Side-chain changes in a minibinder against an aldolase

The target was 2,4-dihydroxyhept-2-ene-1,7-dioic acid aldolase from Rhodospirillales.

Target sequence: MFTTKGSVKTEKAAKYLVQLCKHFAHKVEVDLGETQANVAFPMGPCIITADDDRLTFDGQSHKPEGIESMKGVIISHLDKFAWREVPLDYHWEDGETPD

Starting binder sequence: SLSRDERVAFRLIVKVFRENRKPARRFFEDFIRAGSESDRAYIRDDIVFIVENALEDAPEERRRFARAVERLSREEFLRVVEEAIRRVLSQ

The predicted pose of the binder on its target:
């Protein structure tokens, strides 16, 4: 299983979490909790977490190109919603999980 | 021939989207690509978020926008959006 752990600093993390979920729920299954959401992207699941000062993305996919596609979807949508903060400083740490 | 609420919404959408035309072009492309009414459902929520987020330092304008949008039907709002994007992109 290919993985990524992404983060971006923003003081509006909770606001963006809710809006990302509202948008994606029109197309995929979204399970939104209070500070965290599970989004069932076609290329694999992503857990999005909002802290006071950042968003965190924990993504998984069966294929490495699925991880790159997931990053693209996240960046394109968050940049749109947070356009006054663009460019956002995304940090991604890719990996693999045993089984 | 826009109503009062439509003119308020139109003016504030144009104001916000003129600040950076690159997001306006991208959003207009998404609007055209959407195709069906169900595919367009998220566009209203996205635009409302973008405009209200941009107006956070102008609370009176933000309240005026929110009130106008609340009084518009979804169909009326989407027509206003179409006109506003055309205005922003044609200038």
């Amino acid at each position: 299983m290919f993985t990524t752990k992404g983060s971006v600093k923003t003081e509006k993390a909770a606001k963006y979490l809710v809006q990302l979920c509202k948008h994606f729920a029109h197309k995929v299954e979204v399970d939104l909790g209070e500070t965290q959401a599970n989004v069932a992207f076609p290329m694999g699941p992503c857990i999005i977490t909002a802290d006071d000062d950042r968003l965190t993305f924990d993504g998984q996919s069966h294929k490495p190109e699925g991880i790159e596609s997931m990053k693209g979807v996240i960046i394109s949508h968050l940049d749109k919603f947070a356009w006054r903060e663009v460019p956002l400083d995304y940090h991604w740490e890719d990996g693999e999980t045993p089984d | 021939s826009l109503s009062r609420d439509e003119r308020v919404a139109f003016r504030l959408i144009v104001k916000v989207f003129r600040e950076n035309r690159k997001p306006a072009r991208r959003f207009f492309e998404d609007f055209i690509r959407a195709g069906s009414e169900s595919d367009r459902a998220y566009i209203r929520d996205d635009i409302v978020f973008i405009v209200e987020n941009a107006l956070e330092d102008a609370p009176e304008e933000r309240r005026r926008f929110a009130r106008a949008v609340e009084r518009l039907s979804r169909e009326e709002f989407l027509r206003v959006v179409e006109e506003a994007i055309r205005r922003v992109l044609s200038q």

All structures and changes in binding described here were computed, not measured in the laboratory.

1. The first design carried R26S/Y42A. In the starting binder, Arg26 grazed target Ser76, while Tyr42 lay against target His23, His26 and Lys27. With this pair, predicted binding improved. Ser26 hydrogen-bonded to target Lys80, which lost its salt bridge to binder Asp46, and Ala42 touched only target His26. Either the new bond or the reduced bulk may have helped. This design became the reference, the basis for subsequent changes.

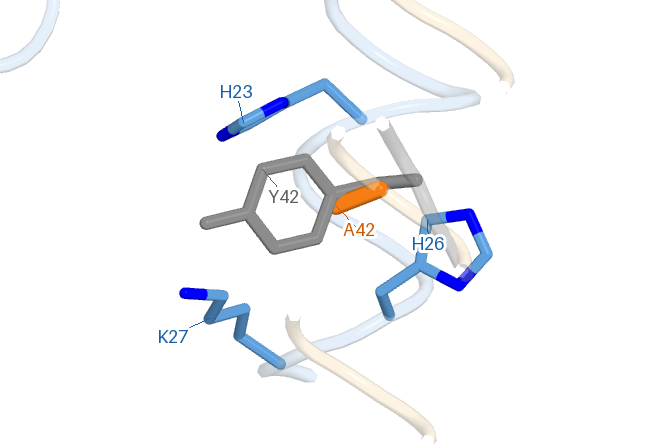
Y42A beside target His23, His26 and Lys27, with the old side chain gray, the new one orange and target residues blue. In every panel, a dashed line is a polar contact in that particular model; the description keeps to bonds found in a majority of the models.

2. D45T/D46G replaced two acids in binder helix 3. Asp45 had touched target Lys22 and hydrogen-bonded to His26; Asp46 had hydrogen-bonded to target Gln19 and His23 and touched Phe81. Carrying both changes, the binder was predicted to be far weaker than the reference. No reliable bound arrangement emerged, so the loss of those hydrogen bonds was only a plausible cause.

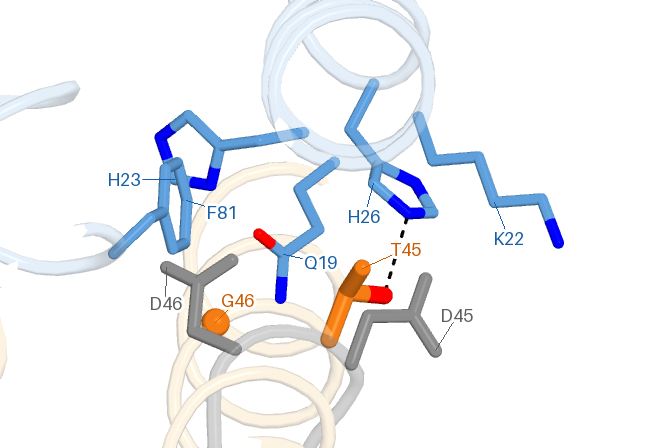
D45T/D46G with target Gln19, Lys22, His23, His26 and Phe81.

3. A42V/D46E enlarged binder Ala42, which rested on target His26, and binder Asp46, the partner of target Gln19, His23 and Phe81. In the model, this variant looked like a much worse binder than the reference. Val42 kept its contact, but Glu46 missed Gln19, and binder Asp45 left target Lys22. The larger side chains may have disturbed a closely spaced polar network.

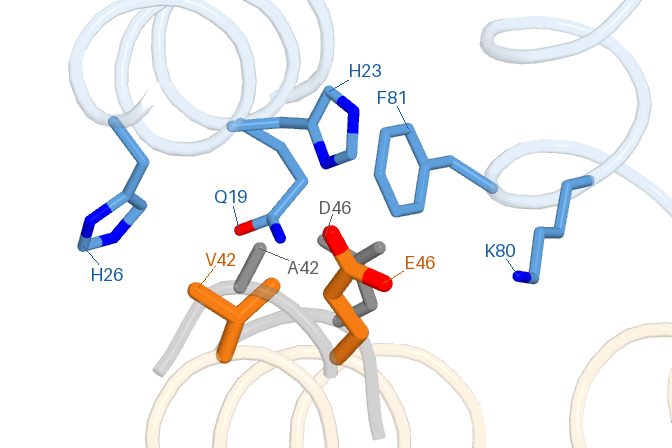
A42V/D46E with target Gln19, His23, His26, Lys80 and Phe81.

4. N20L/F27E altered binder Asn20, a loop residue against target Trp83, and binder Phe27, which met target Lys80 from helix 2. The expected effect on affinity was strongly detrimental. Both new residues kept those partners, and binder Asp45 gained a backbone hydrogen bond with target Gln19. However, binder Pro23 left target Trp83, while binder Ser26 and Asn53 lost hydrogen bonds to target Lys80 and Lys12, respectively, suggesting a wider shift in fit.

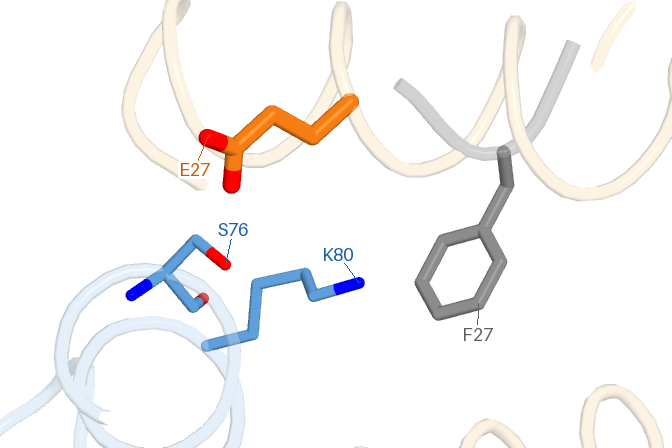
F27E with target Ser76 and Lys80, the old binder superimposed on the new pose.

5. N20Y put an aromatic ring where binder Asn20 had met target Trp83. Here, predicted binding stayed about where it was. Tyr20 also rested on Trp83, apparently gaining little from its larger surface, and the change was not kept.

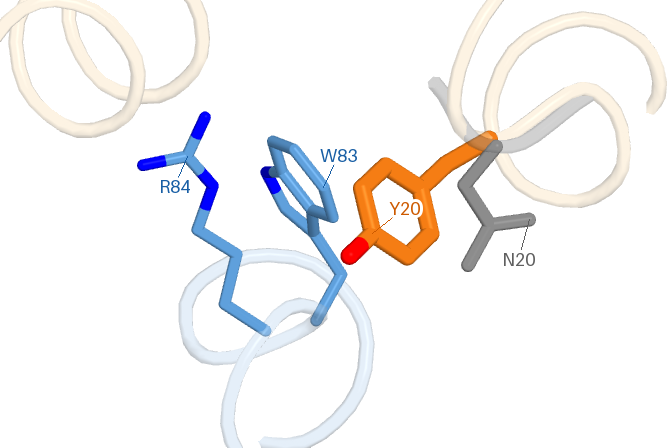
N20Y with target Trp83 and Arg84.

6. F49Q replaced a ring in binder helix 3 that contacted target Lys15, Tyr16, Gln19 and Phe81. With this change, the binder was computed to be weaker than the reference. Gln49 reached only Gln19; binder Asp46 lost its hydrogen bond to that residue, and binder Asn53 lost those to target Lys12 and Lys15. The ring probably both filled this site and steadied its neighbours.

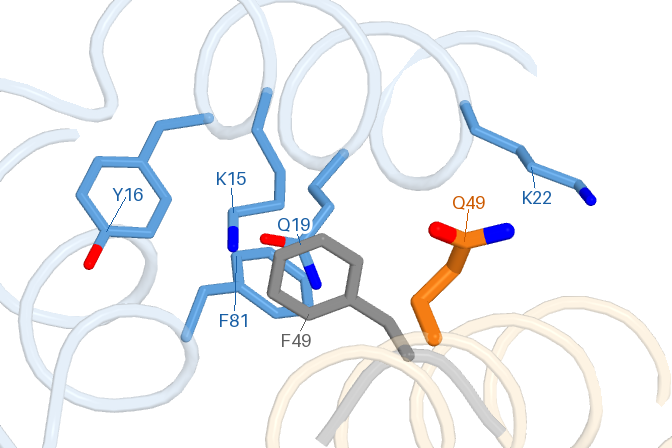
F49Q with target Lys15, Tyr16, Gln19, Lys22 and Phe81.

7. A41Y/F49M changed binder Ala41, which skimmed target His26, and Phe49, with its broad contact around target Tyr16 and Phe81. The modelled variant appeared a far poorer binder than the reference. Tyr41 remained marginal, while Met49 touched target Gln19, Lys22 and Phe81 but missed Lys15 and Tyr16. Hydrogen bonds from binder Asp46 and Asn53 were lost or redirected. A flexible chain may have substituted poorly for the flat ring, though Tyr41 could have contributed.

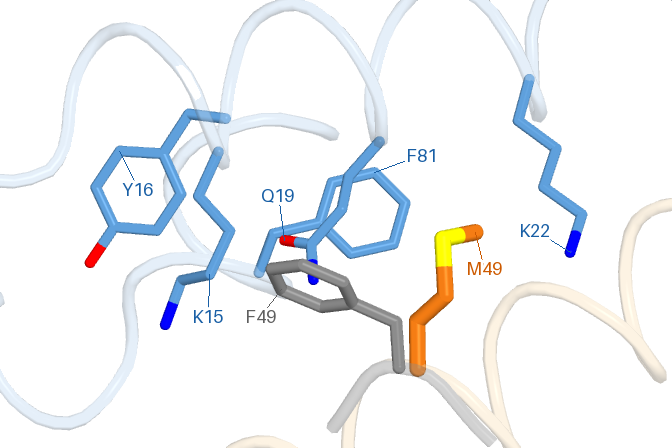
F49M with target Lys15, Tyr16, Gln19, Lys22 and Phe81.

8. A41S/A42R replaced two binder alanines at target His26, the first barely in reach and the second resting on it. The predicted effect on affinity was unfavorable. Ser41 stayed peripheral, while Arg42 contacted target His23 and His26 but brought its positive charge near Lys27. Repulsion may have outweighed the added contact.

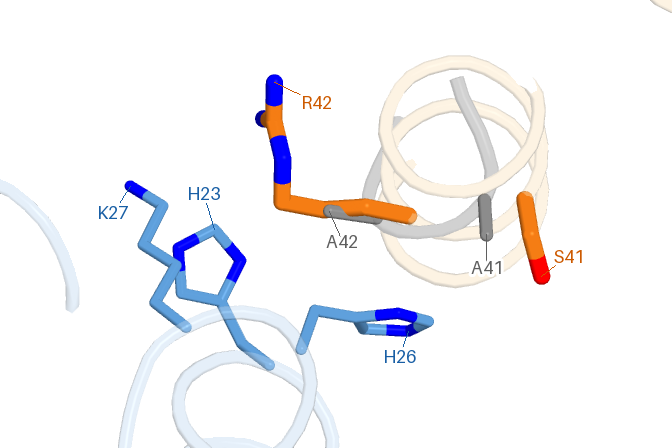
A41S/A42R with target His23, His26 and Lys27.

9. D46H/E56W exchanged binder Asp46, hydrogen-bonded to target Gln19 and His23, and binder loop residue Glu56, salt-bridged to target Lys12 and Lys15. For this pair, computed binding became much worse. The binder could not be placed with confidence, leaving its contacts unknown. Bulky rings in place of acids plausibly suited this lysine-rich surface poorly.

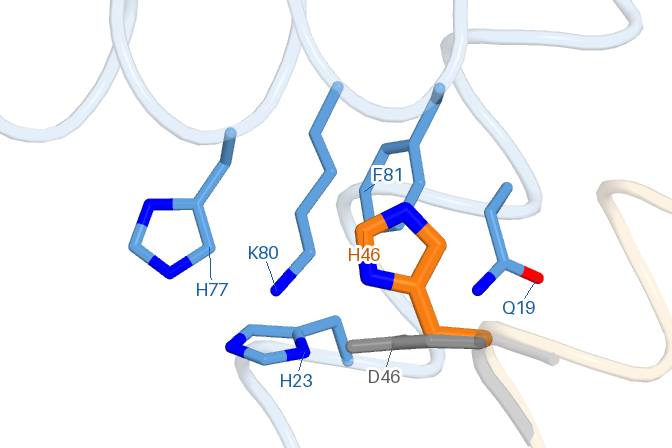
D46H with target Gln19, His23, His77, Lys80 and Phe81, the variant superimposed on the reference pose.

10. F28R changed a residue in binder helix 2 that had no persistent contact with the target. Carrying it, the binder was predicted to be stronger than the reference. Arg28 likewise found no steady partner, although binder Ser26 now nestled against target Lys80. The contacts did not clearly explain the gain, which may have been indirect. This design became the reference.

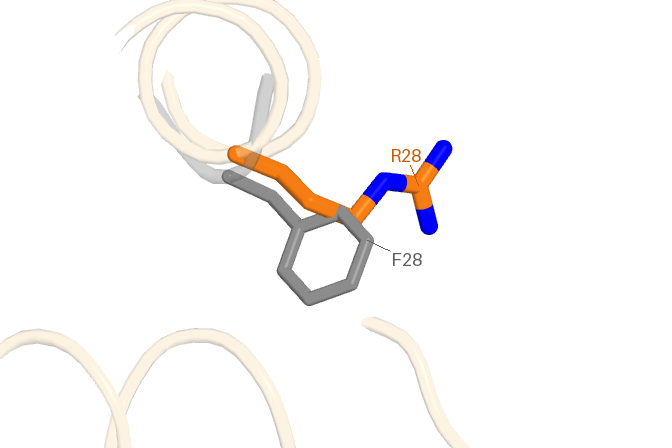
F28R, with no target residue near enough to be drawn.

11. F27E alone replaced the binder ring that lay against target Lys80. In the prediction, the variant looked like a far worse binder than the reference. Glu27 scarcely reached Lys80, and binder Ser26 lost hold of it, although binder Asp46 gained a salt bridge there. Binder Ile50 also left target Phe81. The ring's nonpolar bulk probably supported the local fit in a way that a complementary charge could not.

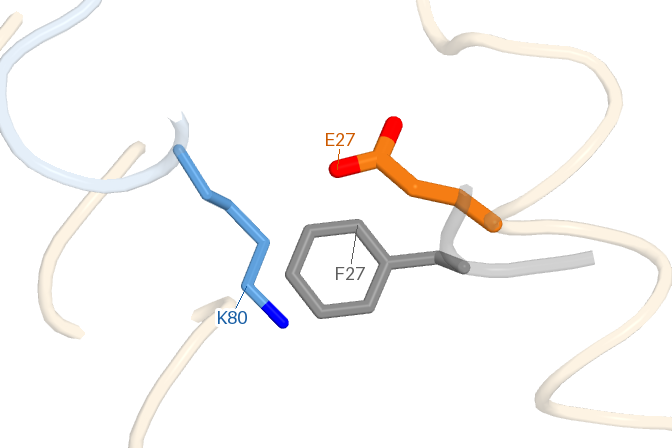
F27E with target Lys80.

12. E19Y/F27E again replaced binder Phe27 at target Lys80, together with Glu19 of binder helix 1, which touched target Trp83 and formed a salt bridge with Arg84. The expected effect on affinity was severely detrimental. Tyr19 made no lasting contact. Glu27 touched Lys80, but binder Pro23 and Ser26 lost their contacts as Arg21 and Ser38 gained others. Judging from design 11, F27E could have sufficed to cause the decline.

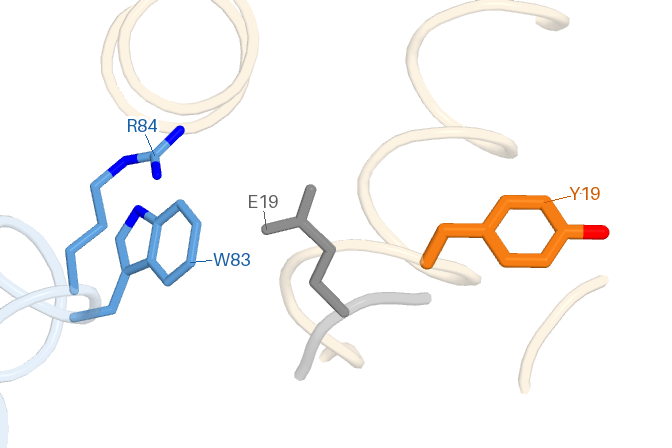
E19Y with target Trp83 and Arg84.

13. P23G/E83R altered binder Pro23, which leaned on target Trp83 from helix 2, and binder Glu83 in helix 5, which had no regular target partner. With these changes, modelled binding got better. Neither new residue held a steady target contact, so the interface offered no explanation and neither change could be credited alone. Both were carried into the new reference.

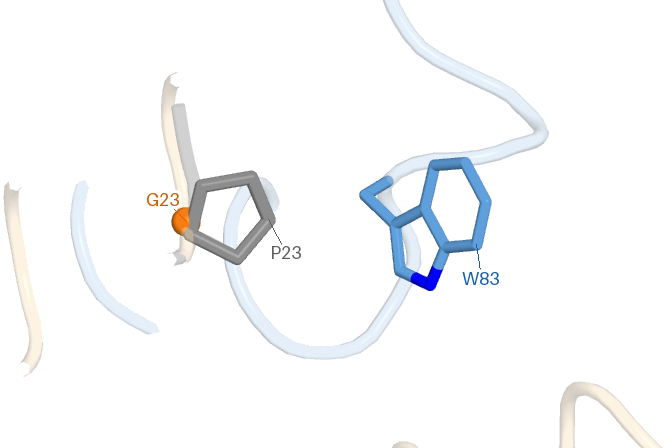
P23G with target Trp83.

14. E19M removed the charge from binder Glu19, which lay on target Trp83 and paired with Arg84. So changed, the binder was expected to be much the same in strength as the reference. Met19 kept the Trp83 contact without the salt bridge, suggesting that the bridge added little. Glu19 was retained.

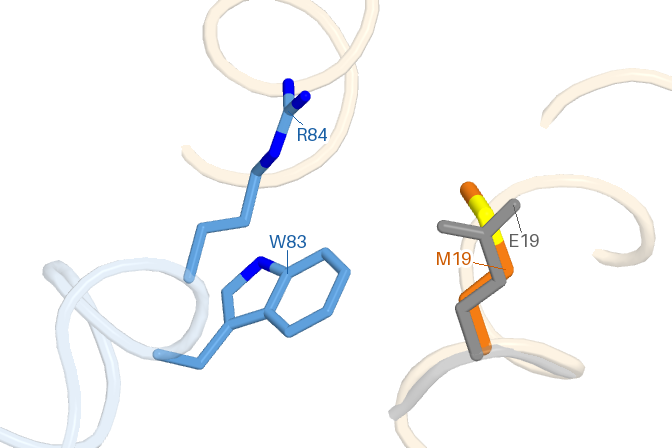
E19M with target Trp83 and Arg84.

15. F49Y/N53D changed binder Phe49, seated among target Lys15, Tyr16, Gln19 and Phe81, and binder Asn53, hydrogen-bonded to target Lys12 and Lys15. The computed variant looked like a worse binder than the reference. Tyr49 missed Tyr16, and Asp53 formed a salt bridge with Lys15 but lost Lys12. Binder Glu19 and Ala54 lost their bonds to target Arg84, and binder Ile50 left target Lys80. Either the added hydroxyl or the new charge may have displaced helix 3.

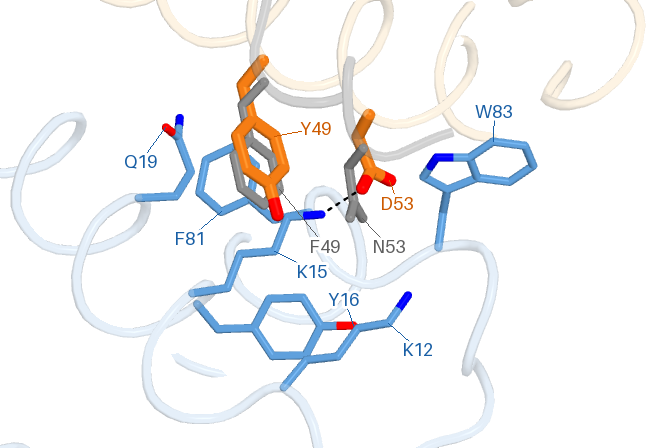
F49Y/N53D with target Lys12, Lys15, Tyr16, Gln19, Phe81 and Trp83.

16. E19D/S26D shortened binder Glu19, the partner of target Trp83 and Arg84, and replaced binder Ser26, hydrogen-bonded to target Lys80. Essentially no effect on affinity was predicted. Asp19 kept only the Trp83 contact, and Asp26 merely brushed Lys80. Neither lost polar link therefore seemed essential, and the reference stood.

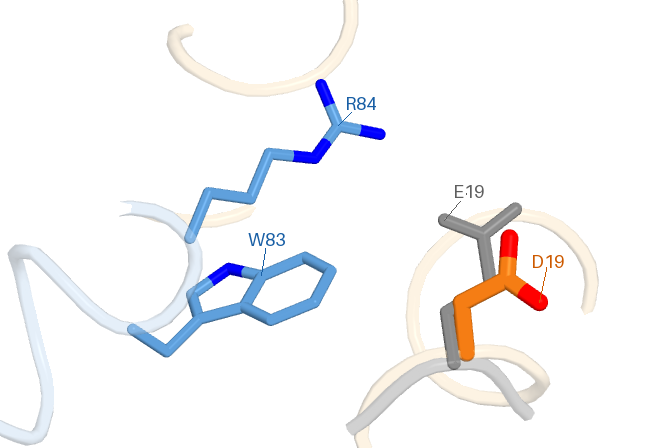
E19D with target Trp83 and Arg84.

The best design was design 13, which carried P23G/R26S/F28R/Y42A/E83R and was predicted to bind far better than the starting binder, with a confidently modelled interface.

Final sequence: SLSRDERVAFRLIVKVFRENRKGARSFREDFIRAGSESDRAAIRDDIVFIVENALEDAPEERRRFARAVERLSREEFLRVVERAIRRVLSQ

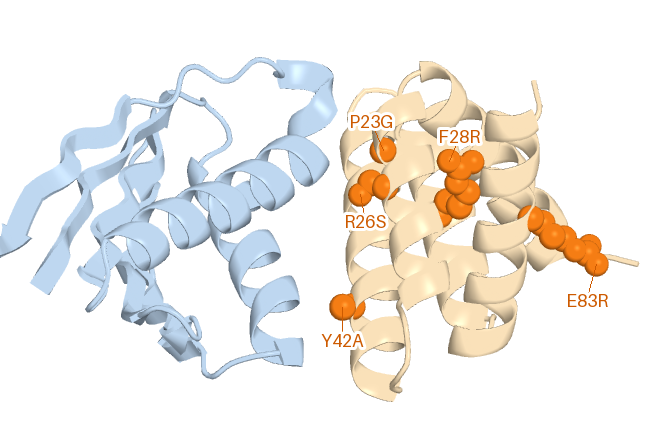
The whole final complex, with the target pale blue, the binder pale orange and side chains that differ from the start as orange spheres.

The predictions favored an interface carried by binder helix 3. Phenylalanine at position 49 covered target Lys15, Tyr16, Gln19 and Phe81, and a short acid at binder position 46 hydrogen-bonded to target Gln19 and His23. Every design replacing either fared worse, although Asp46 was never changed alone. Around them, binder Ile50 supplied nonpolar contact with target Lys80 and Phe81, while binder Asp30, Asp39, Asp45, Asn53 and Glu56 met the target's lysines. In binder helix 2, the preference was for Phe27 against target Lys80.

Small residues at binder positions 23, 26 and 42 and arginines at 28 and 83 were also favored, though only F28R was tested in isolation. Binder positions 19 and 20 tolerated some variety while they still touched target Trp83. The predictions argued against glutamate at binder position 27 and glutamine at 49 and, less certainly, against resizing Asp46 or placing a positive charge beside target Lys27.